# Substitutions in a minibinder against a Mov34/MPN/PAD-1 family protein

The target is a Mov34/MPN/PAD-1 family protein from Alkalibacillus.

Target sequence: MDKSRLVLPERIVKDMVKLAKTELPNECCGVLSGTNLQVTTFWPLVNEAQSPLYYKVSLNEYLKVKDEISRKGEQLIATFHSHPKTRAIPSYTDRFNHPDQTILMLILSLKVTPPELKGYYIEDVHSYVPYPIVINSQ

Starting binder: QKKKEEAKKLLAPFRDLLIAFFLVNNPGNPNDDGDDPNNPEALELYKKMKVYLVKIMKLFPGAEEAKKYRRKRPPRAYKALRKALQ

A model of the two together, with the target as the first chain:
Amino acid sequence: MDKSRLVLPERIVKDMVKLAKTELPNECCGVLSGTNLQVTTFWPLVNEAQSPLYYKVSLNEYLKVKDEISRKGEQLIATFHSHPKTRAIPSYTDRFNHPDQTILMLILSLKVTPPELKGYYIEDVHSYVPYPIVINSQ
Amino acid sequence: QKKKEEAKKLLAPFRDLLIAFFLVNNPGNPNDDGDDPNNPEALELYKKMKVYLVKIMKLFPGAEEAKKYRRKRPPRAYKALRKALQ
């Protein structure tokens, strides 16, 4: 089995695009959960920074999401945030504040039409590579 | 051997706290490396991470790389411990 690719339902991509557009001019954010790199659930989170350049979340909101992920028998797979005005490339701040190398980073850029979605493996602030995303019809 | 495996089990809750810490901590300015808490919620998580760090260090004395971060940098200590416990 090829575990080097993230599988992402098209319905979730549409939800991510809708959230990103709704939250303009600010970044939107959230997390993705599932099993074995198969994303099944998108968890929007409120960007408490209210910023077009970075995001942060409340502890209580994240803990509720974490508990729900566990109750569903899923695992955290990726963080997600939008770039309202820049390409889908991790900034220094994005890379530096990325939680852990076992969690992927997804970025949706609204700089281009149609929106550009990219995934990344972040080893550390100095080392990151694109991570393939396969969007399925679900 | 058993101590190493027991320490590995403590990495999971440490990682959970680390993920929460980075999602909650202010991104800071470009000169901030992000490992230090900069709000009350992040500080709470930072303190909890220190508890796990101490527990792991008592069980796994060979985590020499993590020792240089013990007093002030739990996020960096986590990364060193994960590597050392592989």

All structures and statements about binding here come from prediction, not measurement.

1. With the starting binder as the reference, what do F22L, E41L and R82N do together? Result: The candidate is predicted to bind far more weakly and cannot be placed reliably. In the reference, F22 rests against target N97 and P99, E41 hydrogen-bonds to target L59's backbone, and R82 forms a salt bridge with target D100. Losing these polar links may hurt, but no substitution is isolated.

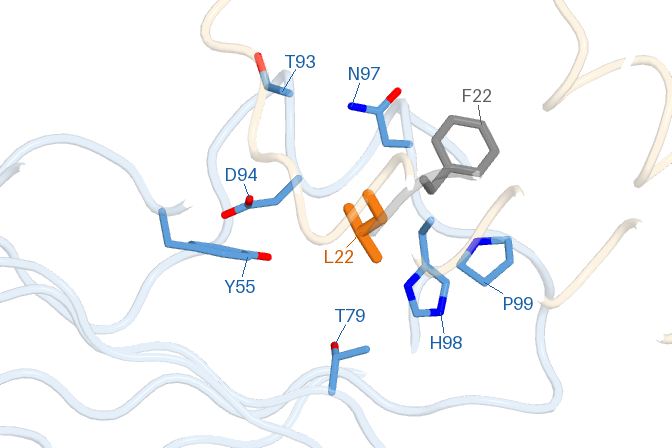
F22L near target Y55, N97 and P99, with the old side chain gray, the new one orange and target residues blue. These views use one predicted model apiece and draw its polar contacts as dashes; some don't hold up in repeat predictions, and the text doesn't count them.

2. How do F22W, L23Q and V24P in helix 1 fare? Result: The modelled interaction gets much weaker, with no dependable pose. Binder L23 normally lies against target Y55 and Y62 and shares a backbone hydrogen bond with target V57. Glutamine is polar for that setting, and proline could distort the helix.

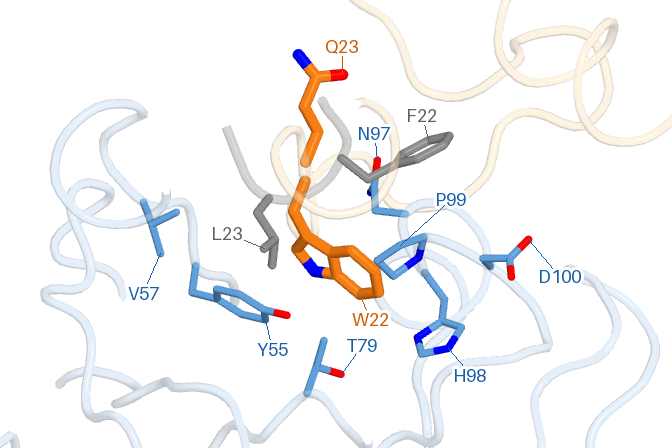
F22W and L23Q, laid onto the reference pose, near target Y55, V57 and P99.

3. What follows from A20Y and V24S in helix 1, plus the loop substitution D33E? Result: This candidate underperforms badly in silico, and its placement is uncertain. The original residues meet target Y62, L59 and F96, respectively. Tyrosine may crowd a space suited to alanine, while serine gives up nonpolar contact.

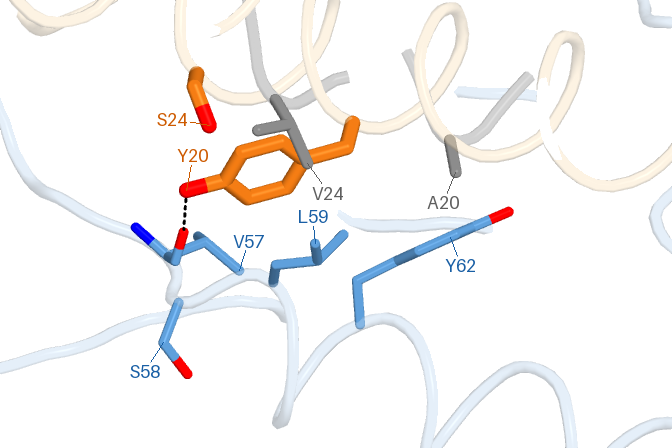
A20Y and V24S near target L59 and Y62.

4. Do G34E in the loop and L45V in helix 2 change anything? Result: Predicted binding is about the same, and the reference stays. Valine preserves the contact with target L59, so either branched side chain seems to serve. Binder G34 only brushes target F96 and N97, and glutamate finds no lasting partner.

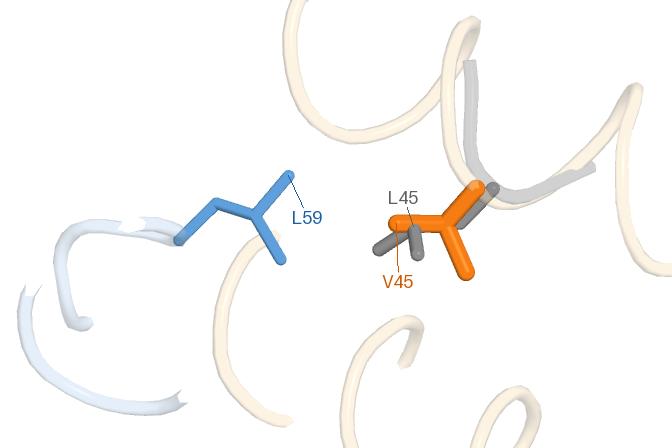
L45V beside target L59.

5. What is the effect of D16R, I19V and L23V in helix 1? Result: The candidate is expected to be a much weaker binder, without a trustworthy pose. Binder D16 sits against target K66, which could repel arginine. The valines may underfill the sites where I19 meets target L76, P99 and I103 and L23 meets target Y55 and Y62.

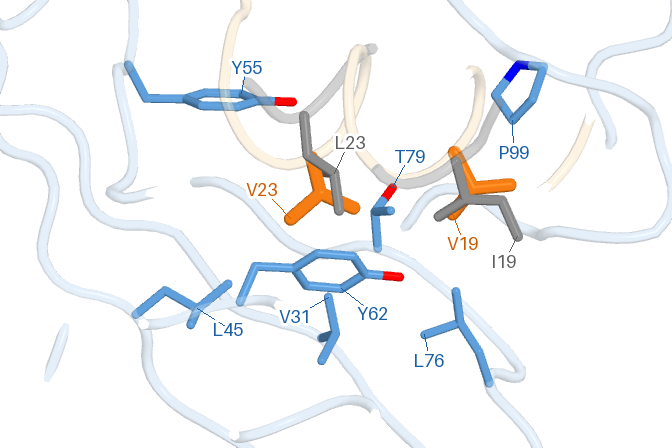
L23V and I19V near target Y55, Y62, L76 and P99.

6. How does helix 1 respond to A20L and N25D? Result: The modelled interaction gets far weaker, and the binding position is unresolved. Binder N25 only grazes target K56, whereas A20 lies against target Y62. Both larger residues tried at 20 accompany large losses, suggesting limited room, though neither is tested alone.

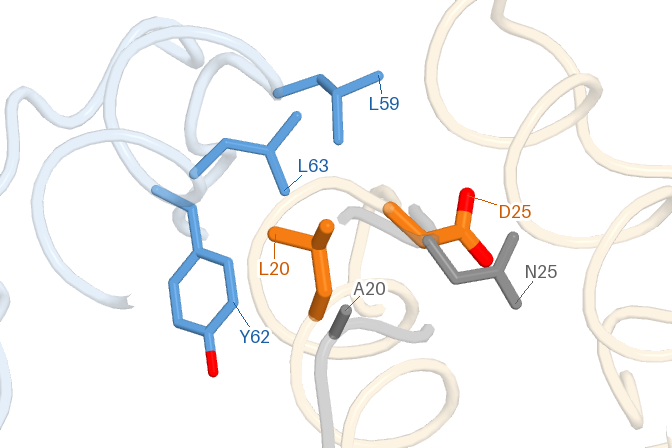
A20L and N25D, with target L59, Y62 and L63.

7. What about P27V in the loop with Y78W in helix 4? Result: The candidate is predicted to bind more weakly. Tryptophan lies against target D100 and hydrogen-bonds to it, where tyrosine hardly reaches, but valine loosens proline's contact with target Y54. Other contacts are gained too, so the contacts do not readily explain the decline.

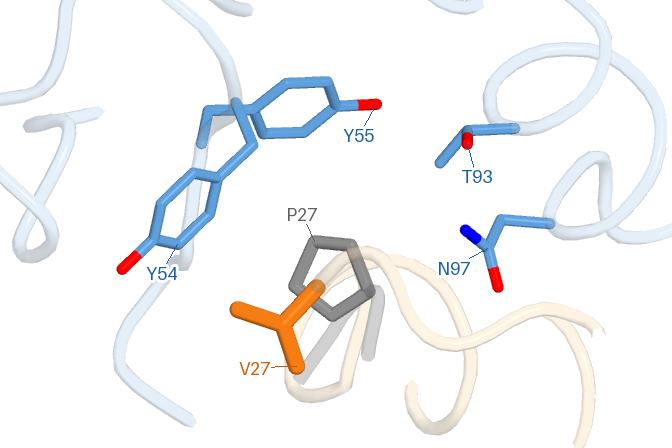
P27V near target Y54 and N97.

8. What happens with F22H and L23F in helix 1? Result: This candidate outperforms the reference in silico and replaces it. Histidine retains the contacts with target N97 and P99 while adding hydrogen bonds to target Y55 and the N97 backbone. Phenylalanine keeps leucine's contacts and also reaches target V31, L45 and T79. The pair plausibly satisfies polar groups while filling a largely hydrophobic pocket.

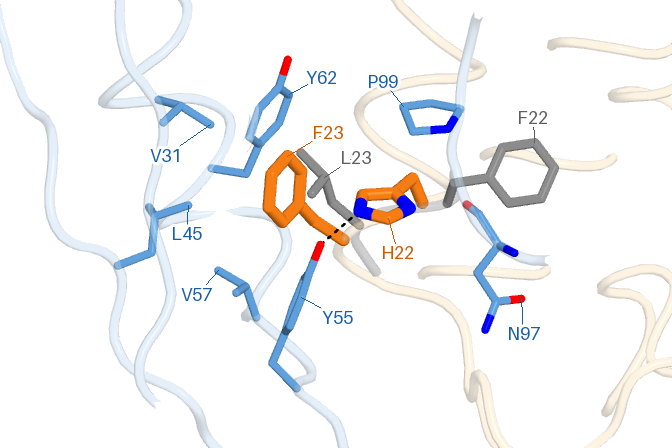
L23F and F22H among target V31, L45, Y55, Y62 and N97.

9. How do R15K, L18M and F23L, all in helix 1, compare? Result: The candidate is expected to be a weaker binder. Lysine preserves arginine's salt bridge to target D100 and hydrogen bond to target T102, and methionine still meets target P99. Leucine, however, no longer reaches target V31, L45 or T79, making the emptier pocket the likeliest cause.

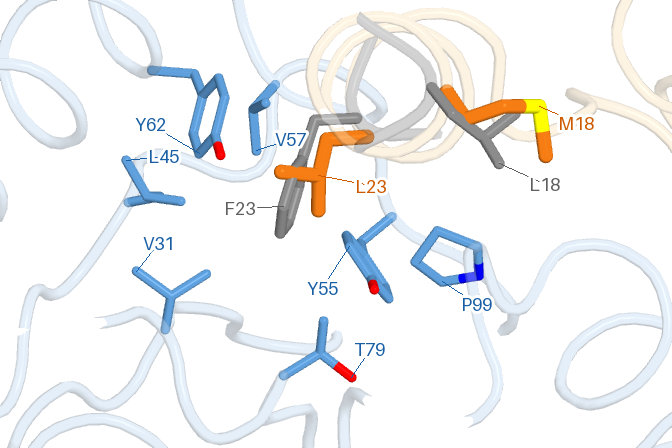
F23L and L18M near target V31, L45, T79 and P99.

10. What does R15K do alongside the loop substitutions P27D and D32E? Result: The candidate is predicted to bind more tightly and becomes the reference. Lysine keeps the hydrogen bond to target T102 but loses the D100 salt bridge. Position 27 gives up its backbone hydrogen bond to target N97, while the backbones of binder N29 and N31 take up that partner. Binder P30 now meets target T93, and E32 reaches target F96, which D32 does not. A better-seated loop may explain the gain, though no single substitution can be credited.

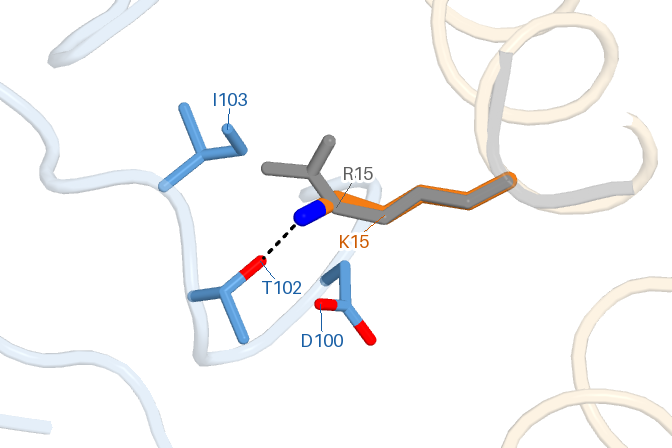
R15K near target D100, T102 and I103.

11. Does it matter if helix 2 takes E41D and helix 3 takes E64K and R71K? Result: The modelled interaction is essentially unchanged, so the reference stands. The shorter aspartate still touches target L59 but loses the hydrogen bond to its backbone, which therefore seems dispensable here. Binder positions 64 and 71 stay clear of the target.

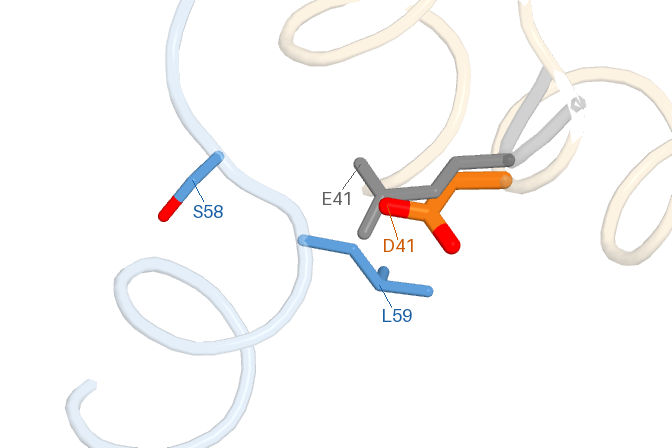
E41D near target S58 and L59.

12. What comes of N31S in the loop and A84K in helix 4? Result: The candidate underperforms by a wide margin in silico. Binder positions 29 and 31 both lose their backbone hydrogen bonds to target N97, and serine only skims target F96. Position 84 has no stable target contact either way, so asparagine may help by shaping the loop.

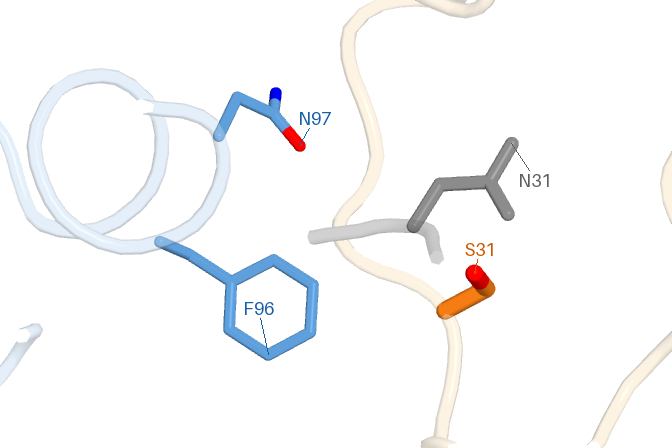
N31S near target F96 and N97.

13. How do Y78A and R82K in helix 4 affect binding? Result: The candidate is expected to be a far weaker binder. Alanine loses tyrosine's contact with target D100. Lysine keeps the salt bridge to D100 but lacks arginine's hydrogen bond and packing with target Q101. Charge alone seems insufficient here, although binder L18, N26 and N29 also lose contacts.

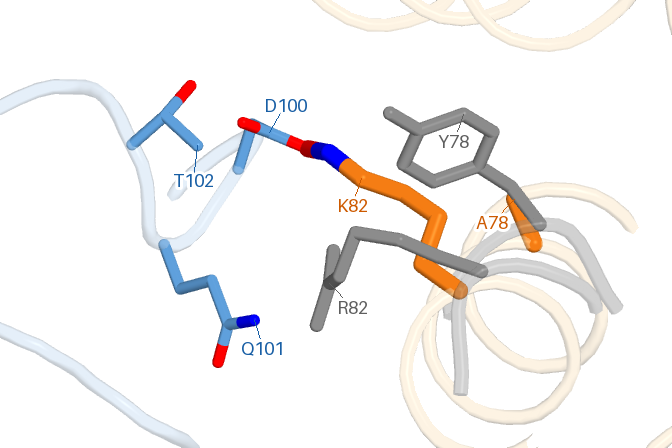
R82K and Y78A near target D100 and Q101.

14. What do H22F and V24K in helix 1 bring? Result: Binding is predicted to be much weaker, and no convincing pose emerges. Phenylalanine cannot make histidine's hydrogen bonds, and lysine puts a charge where valine meets the nonpolar target L59. Either could contribute.

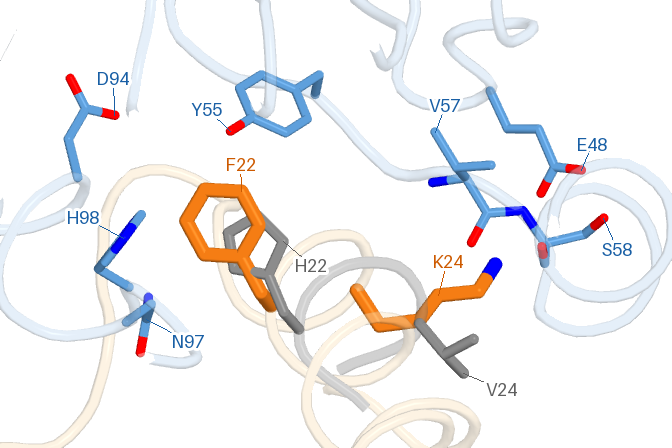
H22F and V24K near target Y55, V57 and N97.

15. How do N25D in helix 1, G28P in the loop and P75V in helix 4 fare? Result: The modelled interaction gets weaker. Aspartate and valine make only glancing target contacts. Proline, unlike glycine, settles against target Y54 and hydrogen-bonds through its backbone to target T93, but binder N29 and N31 lose their bonds to target N97. The stiffer loop may trade away a more useful arrangement.

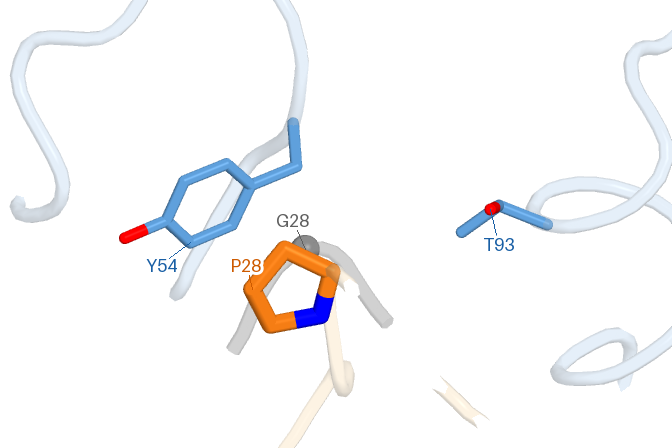
G28P near target Y54 and T93.

16. What happens when H22F is paired with the loop substitution N31G? Result: The candidate is predicted to bind far more weakly. Phenylalanine touches target N97 and P99 but lacks histidine's hydrogen bonds to target Y55 and the N97 backbone. With glycine, as with serine, the backbone bonds from binder positions 29 and 31 to N97 disappear. Both changes may contribute.

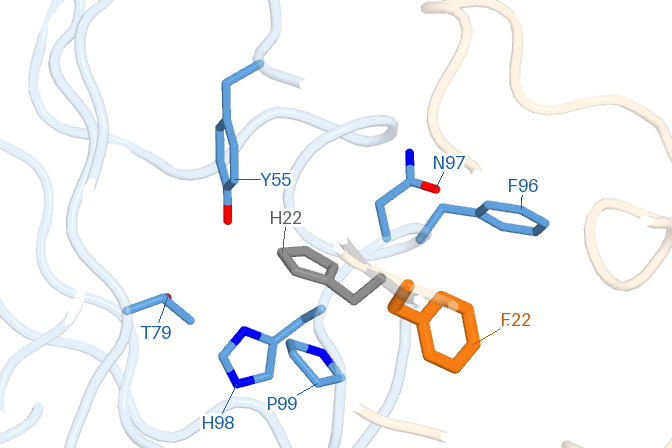
H22F near target Y55, N97 and P99.

The best design is candidate 10, which carries R15K, F22H, L23F, P27D and D32E. It is expected to be a much stronger binder than the starting design, and its interface is modelled with confidence.

Final binder: QKKKEEAKKLLAPFKDLLIAFHFVNNDGNPNEDGDDPNNPEALELYKKMKVYLVKIMKLFPGAEEAKKYRRKRPPRAYKALRKALQ

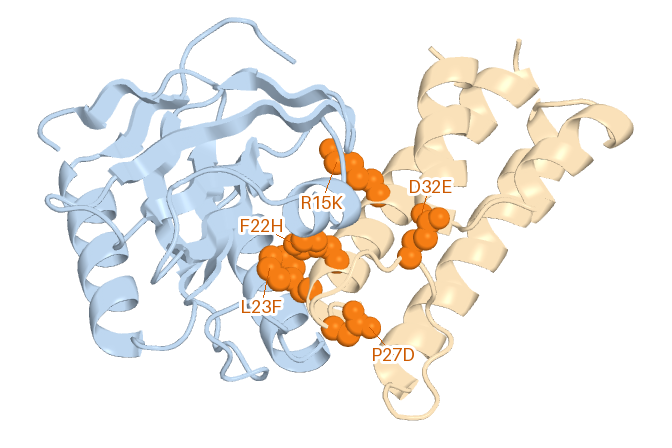
The final complex, with the target pale blue, the binder pale orange and side chains that differ from the start as orange spheres.

What this target wants is inferred from grouped substitutions. In helix 1, the predictions favor a large aromatic residue at binder position 23, filling the pocket lined by target V31, L45, Y55, V57 and Y62. Beside it they favor histidine at 22, hydrogen-bonding to target Y55 and N97, with isoleucine at 19, a small residue at 20 and a nonpolar one at 24. They also favor a loop that keeps N31, offers backbone hydrogen bonds to target N97 and lays P30 and E32 against target F96. In helix 4, binder Y78 and R82 suit target D100 and Q101. Binder positions 41 and 45 appear to tolerate conservative changes.

The predictions argue against bulk at binder position 20, smaller or polar residues at 23, serine, proline or lysine at 24, and serine or glycine at 31. They also discourage shortening the side chains at 78 and 82 together, or adding loop contacts at the expense of the backbone bonds to target N97.